# Substitutions in a nanobody against Brachionus thioredoxin

The target is thioredoxin from Brachionus.

Target sequence: MVVRKVNTINEFNSYLQNPTFKSTVVKFTAQWCGPCRIIQPYFEQLSCSYPSVQFLEVDVDHLPDIMNWAQVRAMPTFTVFKNCIKIQEMVGVDQNELHNLIRKFAF

Starting nanobody, numbered sequentially rather than by an antibody scheme: EVQLVESGGGLVQTGGSLRLSCTASGSISDLDIMGWYRQVPGTQYELVAGINNRGNTLYEDSVKGRFTISRDNAKNTLYLQMNSLKPEDTGMYYCAGSNLELGEGSWGQGTQVTVSS

Backbone model:
């Protein structure tokens, strides 16, 4: 519920502009990505812990144009958007690295 | 930090065309991801069109087929060709981009586009 799935480019735009959130973290994922499924519960846990950060999920098979434009080349990749602009990313499933990324942009 | 300056906005009739330009103070090749954003008065910004340093593009559904984003590294310029303009395209248009290695983003000051019916 707190992690939202992006279904269209228009939804992506609308989410990035939501003024309630200081920043947005986007998990790029795919159904064929085992590591993406393994990290998912922790990603959802963080979404509950950092309400100032918006948590989104993009399925790269459904929205390849977003993946390509954002220069995402590996799964999972976690990207940070601030002021509608991608400013940082993390590749992989290291929980401490993901936590540090989220905390950095929560305030 | 790269500074971005937009130009080419103006008043145009429905069905008309405009070409927006965005010139960088540094090298545009230092910006990994760029885009044109617009803000209709009283609303939020929206990404109209995006392009990265490998030429991959992204278009918002309402402009697809009418707008074309491009970049010319030799001229250090990002372009937005806007055709078949509609009153709904009226807004302030901003060029923005980010350097992912430095974790920095830049926005221009904007150029006004007004489409009369």
């Amino acid at each position: 519920m707190v992690v939202r799935k992006v279904n269209t480019i228009n939804e992506f735009n609308s989410y990035l502009q939501n003024p309630t959130f200081k920043s947005t973290v986007v998990k790029f994922t795919a159904q064929w990505c085992g590591p993406c499924r393994i990290i998912q519960p922790y990603f959802e846990q963080l979404s509950c812990s950092y309400p100032s950060v918006q948590f989104l999920e993009v399925d790269v098979d459904h929205l390849p144009d977003i993946m390509n434009w954002a220069q995402v080349r590996a799964m999972p990749t976690f990207t940070v958007f601030k002021n509608c602009i991608k400013i940082q990313e993390m590749v992989g499933v290291d929980q401490n690295e993901l936590h540090n990324l989220i905390r950095k942009f929560a305030f | 930090e790269v500074q971005l300056v937009e130009s080419g906005g103006g008043l145009v009739q429905t069905g008309g065309s405009l070409r927006l330009s965005c010139t960088a103070s540094g090298s545009i090749s230092d910006l990994d991801i760029m885009g044109w954003y617009r803000q209709v008065p009283g609303t939020q910004y929206e990404l109209v069109a995006g392009i990265n340093n490998r030429g991959n593009t992204l278009y918002e559904d309402s402009v697809k087929g009418r707008f074309t984003i491009s970049r010319d590294n030799a001229k250090n310029t990002l372009y937005l060709q806007m055709n078949s303009l509609k009153p709904e395209d009226t807004g302030m248009y901003y060029c923005a981009g980010s350097n992912l290695e430095l974790g920095e983003g830049s926005w221009g000051q904007g150029t006004q586009v007004t489409v009369s019916s």

All structures and binding changes here are computed predictions, not laboratory measurements.

## Trial 1

The starting design serves as the reference and receives Arg54 to His in CDR2 and Ser98 to Lys in CDR3. Arg54 lies near the like-charged target Arg73, while Ser98 hydrogen-bonds to the backbone of target Lys86.

Predicted binding is far weaker, and the nanobody cannot be placed reliably. Lysine may be too long to replace serine against the target backbone, though His54 could also contribute.

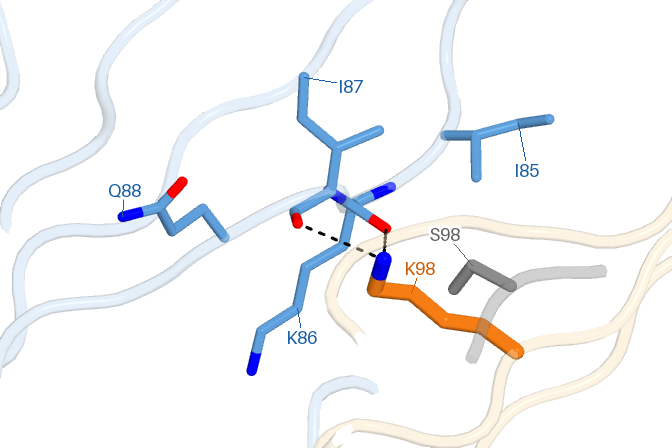
Ser98 to Lys beside target Ile85, Lys86, Ile87 and Gln88, with the old side chain gray, the new one orange and target residues blue. Only one of the repeated predictions is pictured each time, with dashes for its possible hydrogen bonds; the discussion ignores those that don't recur across predictions.

## Trial 2

CDR1 takes Ile33 to Trp and Met34 to Tyr. Ile33 nestles among target Trp69, Ala70, Gln71 and Lys86, and the Met34 backbone hydrogen-bonds to that tryptophan.

The modelled interface deteriorates. Trp33 reaches target Ile85 but leaves Ala70 and Gln71, and Tyr34 only grazes target Trp69. Binder Asp32 also loses its backbone hydrogen bond to target Gln71, suggesting that the larger rings displace the loop.

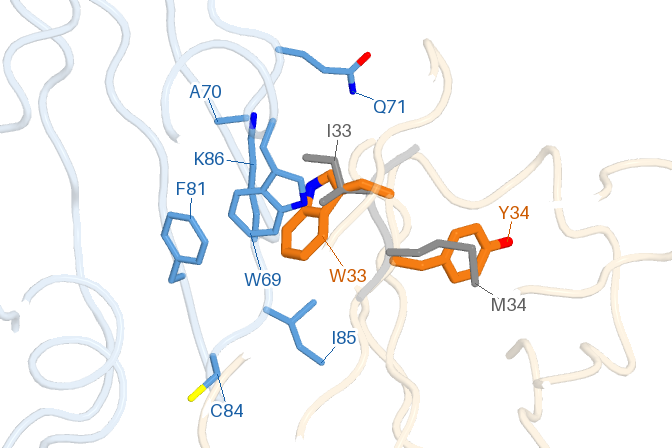
Ile33 to Trp and Met34 to Tyr, with target residues including Trp69, Gln71, Ile85 and Lys86.

## Trial 3

Met34 to Leu is paired with Thr57 to Asn in CDR2. Met34 bonds through its backbone to target Trp69, whereas Thr57 only brushes target Asp65.

Predicted affinity is lower. Both new residues keep those same contacts, which leaves the decline unexplained.

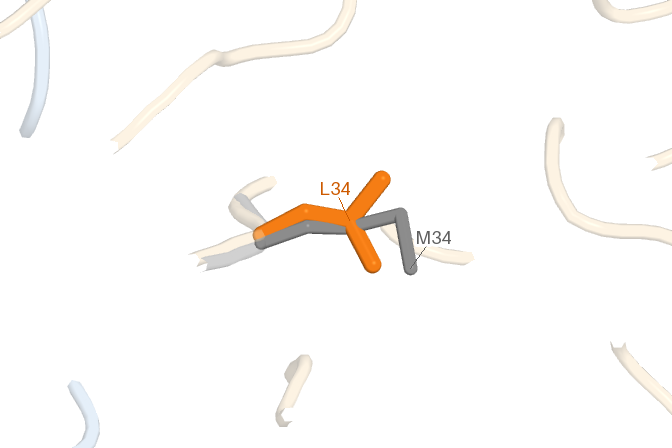
Met34 to Leu, with no target residue near enough to draw.

## Trial 4

The substitutions are Asp32 to Asn in CDR1 and Arg54 to Ile. The Asp32 backbone hydrogen-bonds to target Gln71, and Arg54 neighbours target Arg73.

The pair is predicted to diminish binding sharply, leaving no dependable binding orientation. Any relief of repulsion between the arginines appears to be outweighed, but the cause is unclear.

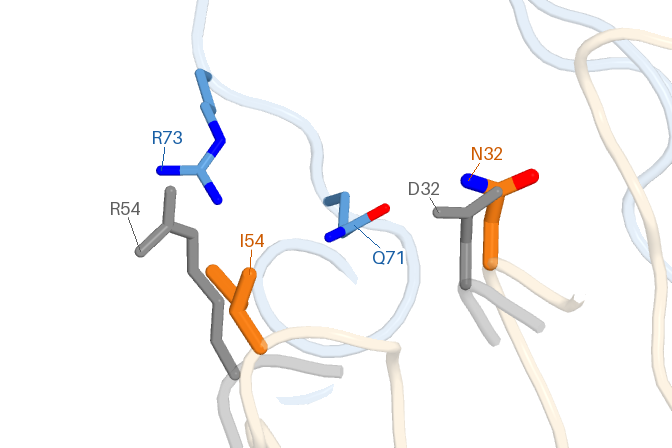
Arg54 to Ile and Asp32 to Asn, with target Gln71 and Arg73.

## Trial 5

Leu58 to His in CDR2 accompanies Ser98 to Gly. Leu58 rests against target Ile9, Asp65, Ile66 and Trp69, and Ser98 bonds to the target backbone at Lys86.

Predicted affinity is much lower, and the arrangement of the complex becomes uncertain. Histidine is probably too polar for this largely hydrophobic helical patch, and glycine lacks serine's hydrogen-bonding hydroxyl. Either could be responsible.

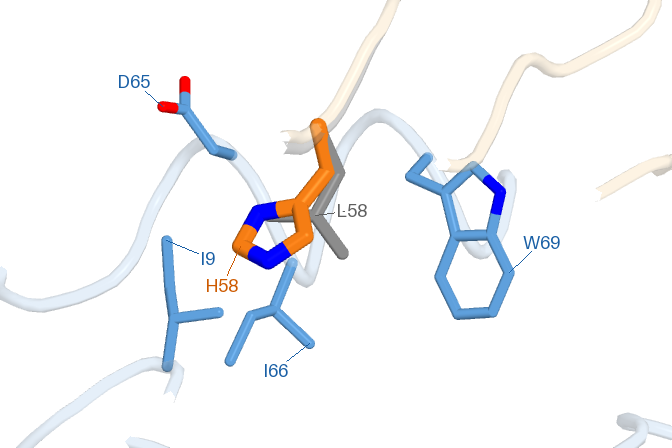
Leu58 to His, laid onto the reference pose, with target Ile9, Asp65, Ile66 and Trp69.

## Trial 6

This trial combines Ile33 to Asp with Gly97 to Ile in CDR3. Ile33 contacts target Trp69, Ala70, Gln71 and Lys86, while Gly97 skims target Ile85.

The modelled interface deteriorates severely, with no trustworthy placement remaining. Burying a carboxylate beside the target's tryptophan is likely costly, and a branched side chain may not fit where glycine sits.

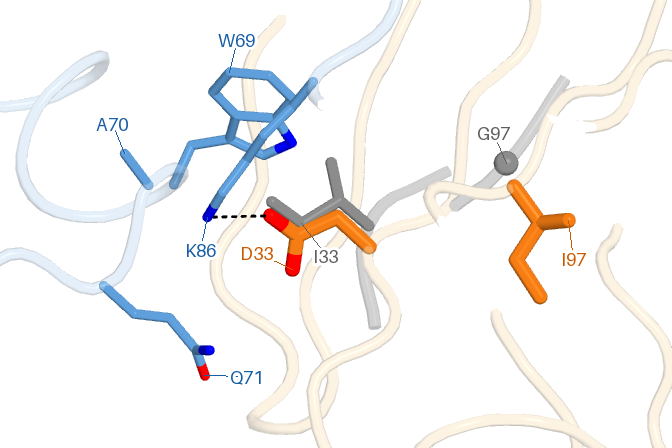
Ile33 to Asp and Gly97 to Ile, with target Trp69, Ala70, Gln71 and Lys86.

## Trial 7

CDR3 receives Ser98 to Met and Leu100 to Ile. Both face a target strand, where Ser98 bonds to the Lys86 backbone and Leu100 lies against Lys86 and Ile87.

Predicted binding is much weaker, and the new contacts cannot be read with confidence. Methionine has no hydroxyl to continue the hydrogen bond, and isoleucine's branching next to the backbone might also disturb the loop.

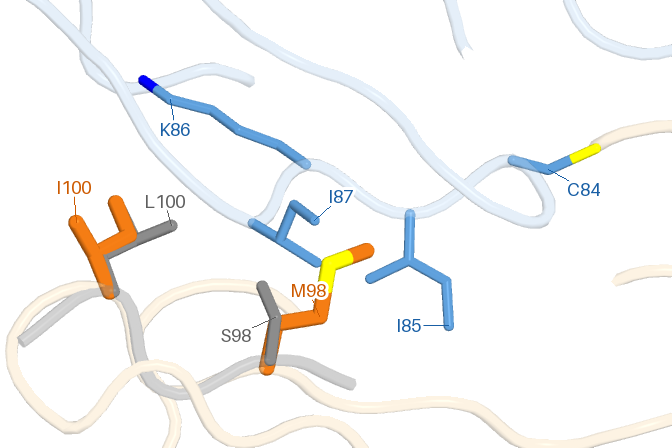
Leu100 to Ile and Ser98 to Met, laid onto the reference pose, with target Cys84, Ile85, Lys86 and Ile87.

## Trial 8

Next come Asp32 to Thr and Leu58 to Ile. Asp32 makes its backbone bond to target Gln71, and Leu58 covers the target's helical patch around Ile66.

Together they are predicted to diminish binding greatly. No reliable complex emerges, so there are no contacts to explain why two modest chemical changes cost so much.

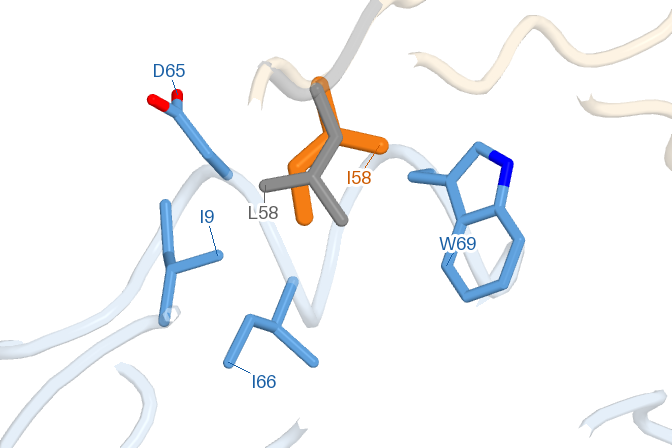
Leu58 to Ile, with target Ile9, Asp65, Ile66 and Trp69.

## Trial 9

Leu58 to Ile is now paired with Leu100 to Pro. Leu58 sits on the helical patch, and Leu100 on target Lys86 and Ile87.

Predicted affinity is lower. Ile58 keeps all of leucine's partners, but Pro100 touches only target Lys86. The lost hydrophobic contact with target Ile87 is a plausible cause, although Ile58 may also fit less well.

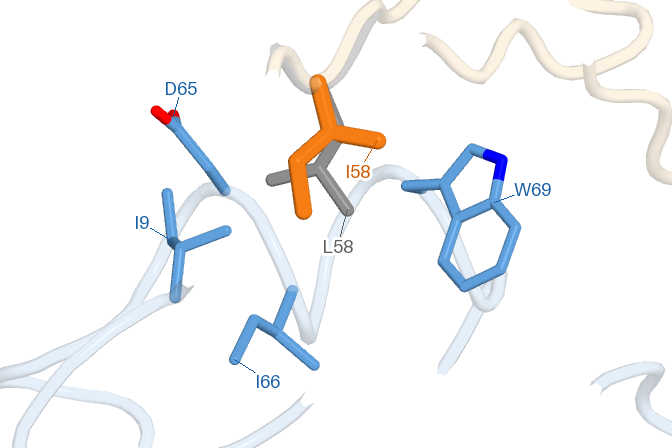
Leu58 to Ile among target Ile9, Asp65, Ile66 and Trp69.

## Trial 10

Arg54 to Leu joins Leu58 to Ile, altering the binder residues beside target Arg73 and on the helical patch, respectively.

Predicted binding is weaker. Leu54 makes no lasting contact, and Ile58 again retains its partners, so the contacts offer little explanation. Since Ile58 permits a defined complex here and in trial 9, the larger loss in trial 8 probably involves Thr32.

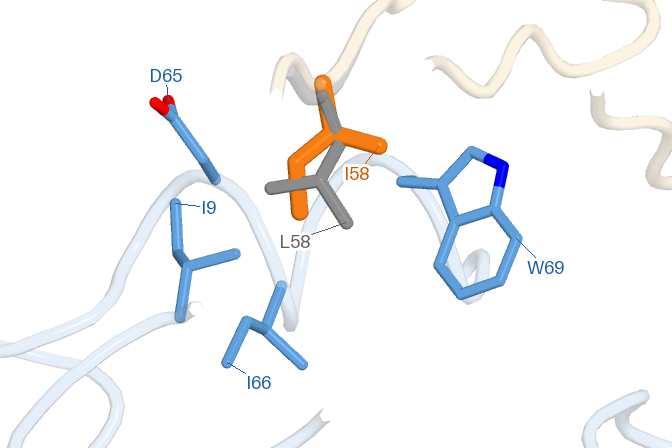
Leu58 to Ile, shown against target Ile9, Asp65, Ile66 and Trp69.

## Trial 11

The reference, still the starting design, takes Asp32 to Gln and, in CDR2, Asn53 to Gln. Both original residues hydrogen-bond to target Gln71, Asp32 through its backbone.

The modelled interface improves, and this variant becomes the reference. Both glutamines merely brush target Gln71, and neither hydrogen bond survives. The contacts therefore do not explain the gain, which can be credited only to the pair.

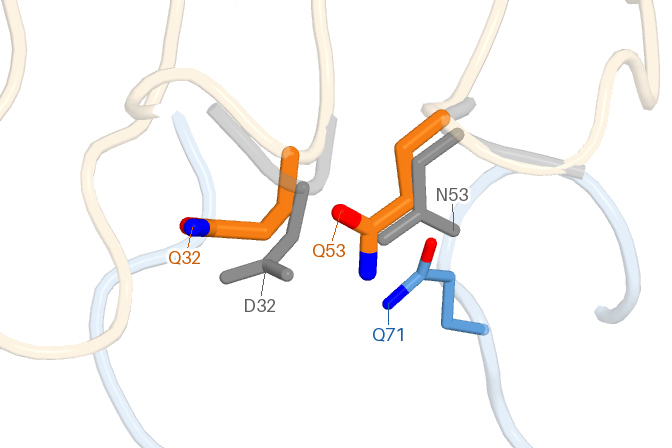
Asn53 to Gln and Asp32 to Gln, with target Gln71.

## Trial 12

With both glutamines carried forward, the substitutions are Asn56 to Pro in CDR2 and Leu100 to Lys. Asn56 leans on target Asn68, and Leu100 on target Lys86 and Ile87.

Predicted affinity is far lower, and the nanobody's position is unresolved. Proline may distort CDR2, while the new lysine would bring a positive charge close to target Lys86.

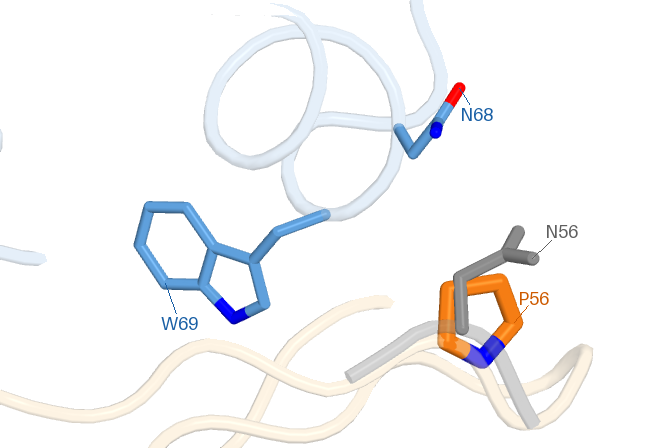
Asn56 to Pro, with target Asn68 and Trp69.

## Trial 13

CDR2 takes Asn52 to Val and Gln53 to Leu. Asn52 hydrogen-bonds to the backbone of target Asn68 and lies against target Gln71, which Gln53 touches lightly.

The modelled interface deteriorates sharply, leaving no credible geometry to inspect. Valine's side chain cannot form the hydrogen bond, and two nonpolar residues probably suit this polar part of the target poorly.

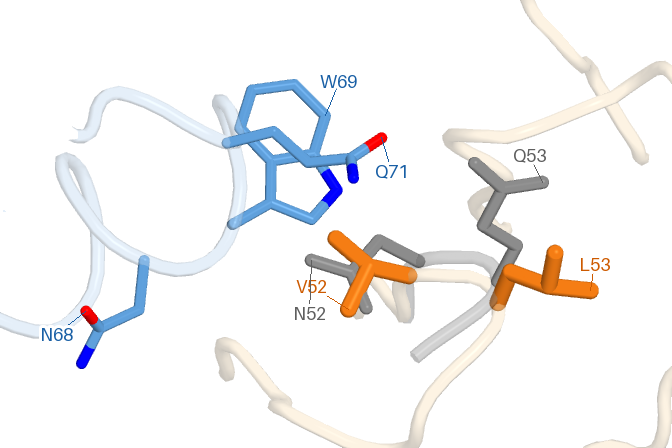
Asn52 to Val and Gln53 to Leu, with target Asn68, Trp69 and Gln71.

## Trial 14

Ile33 to Val is combined with Ser98 to Asp. Ile33 sits among target Trp69, Ala70, Gln71 and Lys86, and Ser98 bonds to that lysine's backbone.

These substitutions are predicted to diminish binding greatly, and no orientation is well supported. Valine may underfill isoleucine's space. Charged aspartate, unlike serine, cannot donate a side-chain hydrogen bond, which may matter against the target backbone.

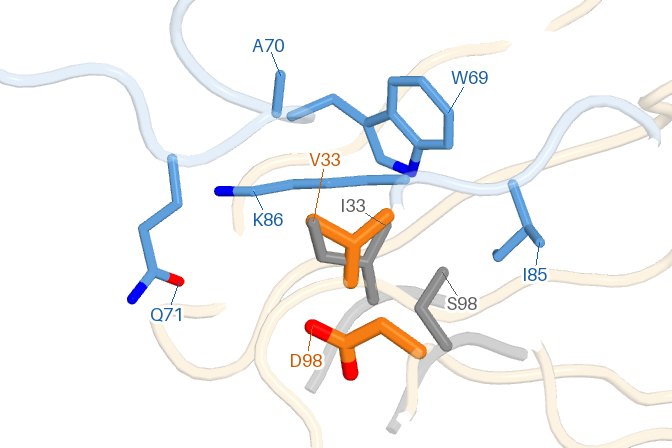
Ile33 to Val and Ser98 to Asp, with target Trp69, Ala70, Gln71, Ile85 and Lys86.

## Trial 15

CDR2 receives Thr57 to Tyr and Tyr59 to Arg. The original residues make glancing contact with target Asp65 and Ile9, respectively.

Predicted binding is weaker. Tyr57 has no persistent partner, and Arg59 still only grazes target Ile9. Between them, binder Leu58 loses its packing against that isoleucine, suggesting that its neighbours help position it.

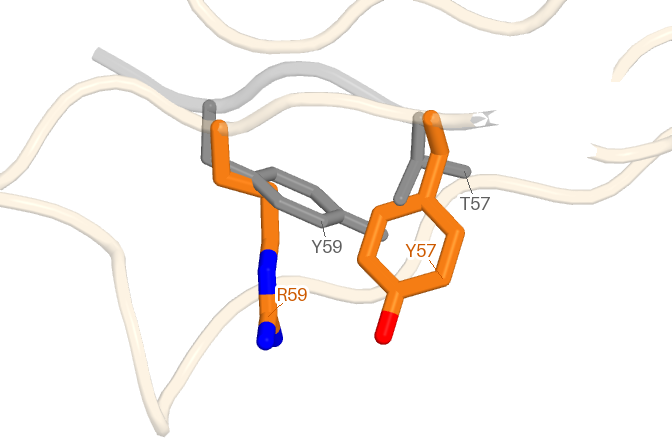
Tyr59 to Arg and Thr57 to Tyr, with no target residue near enough to draw.

## Trial 16

Ile28 to Leu in CDR1 accompanies Gly105 to Asp in CDR3. Ile28 has no consistent target contact, and Gly105 lightly touches target Ile85 and Ile87.

The pair is predicted to boost binding and joins the reference. Leu28 remains without a steady partner, while Asp105 hydrogen-bonds to target Asn83 and rests against Ile85. Binder Ile33 and Ser98 also gain packing with target Ile85, as does framework Trp107 with target Asn83.

In exchange, binder Ile33 leaves target Lys86, binder Ala96 leaves target Ile85, and framework Tyr45 loses its backbone bond to target Gln17. Asp105 seems the likelier contributor, since it offers the target's asparagine a hydrogen-bond acceptor, but neither substitution is tested alone.

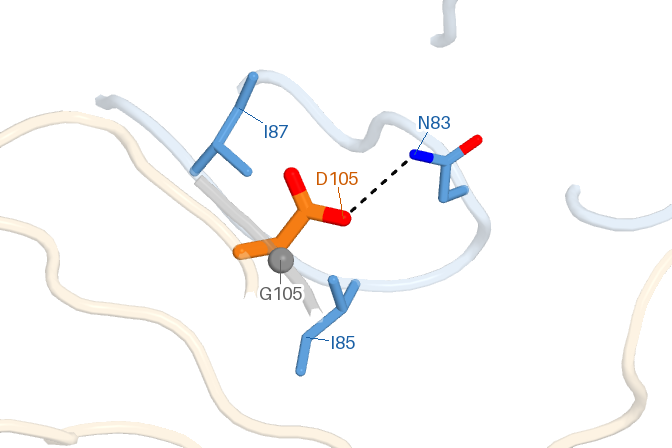
Gly105 to Asp, with target Asn83, Ile85 and Ile87.

## Trial 17

The updated reference takes Asn56 to Asp and Leu100 to Ser. Asn56 contacts target Asn68, and Leu100 covers target Lys86 and Ile87.

Predicted affinity is much lower. Asp56 keeps its partner, but Ser100 trades target Ile87 for Gln88. Binder Asp105 loses its hold on target Asn83 and Ile85, and binder Ile33 shifts from Ile85 back to Lys86, although binder Trp107 now reaches Ile85. Removing leucine's hydrophobic support may loosen CDR3 along the strand, though Asp56 could share the blame.

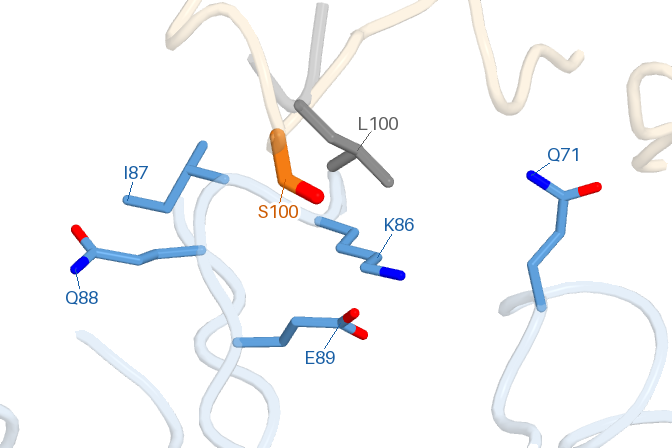
Leu100 to Ser, with target Gln71, Lys86, Ile87, Gln88 and Glu89.

## Trial 18

Leu58 to Thr is paired with Ser98 to Tyr. Leu58 occupies the helical patch, while Ser98 lies against target Ile85 and bonds to the Lys86 backbone.

Predicted binding is far weaker, with no convincing placement of the nanobody. Threonine probably covers the hydrophobic patch poorly, and tyrosine may be too bulky for serine's space.

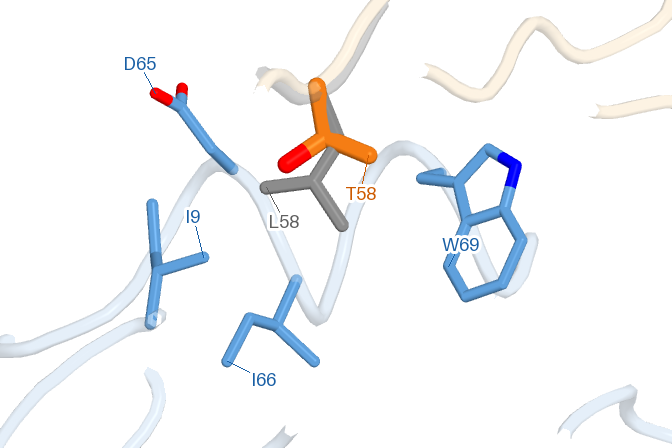
Leu58 to Thr, laid onto the reference pose, with target Ile9, Asp65, Ile66 and Trp69.

## The resulting design

The best design comes from trial 16 and carries Ile28 to Leu, Asp32 to Gln, Asn53 to Gln and Gly105 to Asp. Its predicted binding is far stronger than the starting design's, and its interface is modelled with confidence.

Final sequence: EVQLVESGGGLVQTGGSLRLSCTASGSLSDLQIMGWYRQVPGTQYELVAGINQRGNTLYEDSVKGRFTISRDNAKNTLYLQMNSLKPEDTGMYYCAGSNLELGEDSWGQGTQVTVSS

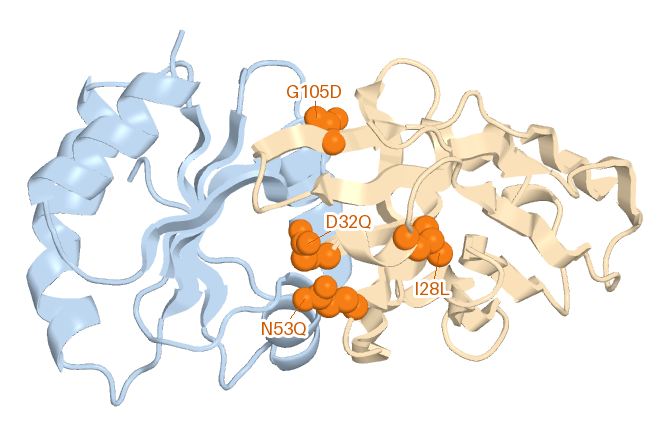
The final complex, with the target pale blue, the binder pale orange and side chains that differ from the start as orange spheres.

## What this target wants from a binder

The predictions favor a binder that spans the target's helical surface around Trp69 and its loop and strand from Asn83 to Ile87. All substitutions come in pairs, so preferences at single positions are inferences.

On the helical side, they favor aliphatic binder residues of a particular shape, Ile33 and Leu58, with Met34 retained and polar Asn52 bonding to the backbone of target Asn68. Along the strand and loop, they favor the binder's small, hydroxyl-bearing Ser98, hydrophobic Leu100 against target Ile87, and an acceptor such as Asp105 for target Asn83. Glutamines at binder positions 32 and 53 are favored together, for no evident structural reason.

The framework also takes part, though it is never varied: Tyr37 meets target Cys84, Leu47 meets target Asn13 and Trp69, and Asp61 hydrogen-bonds to target Asn10.

The predictions argue most consistently against replacing binder Ser98, since every such variant loses a defined complex. They also disfavor paired aromatics at binder positions 33 and 34, polar residues at 33, 58 or 100, and paired nonpolar residues at 52 and 53. Even the apparent charge conflict between binder Arg54 and target Arg73 seems best left alone, as every variant that removes it has weaker predicted binding.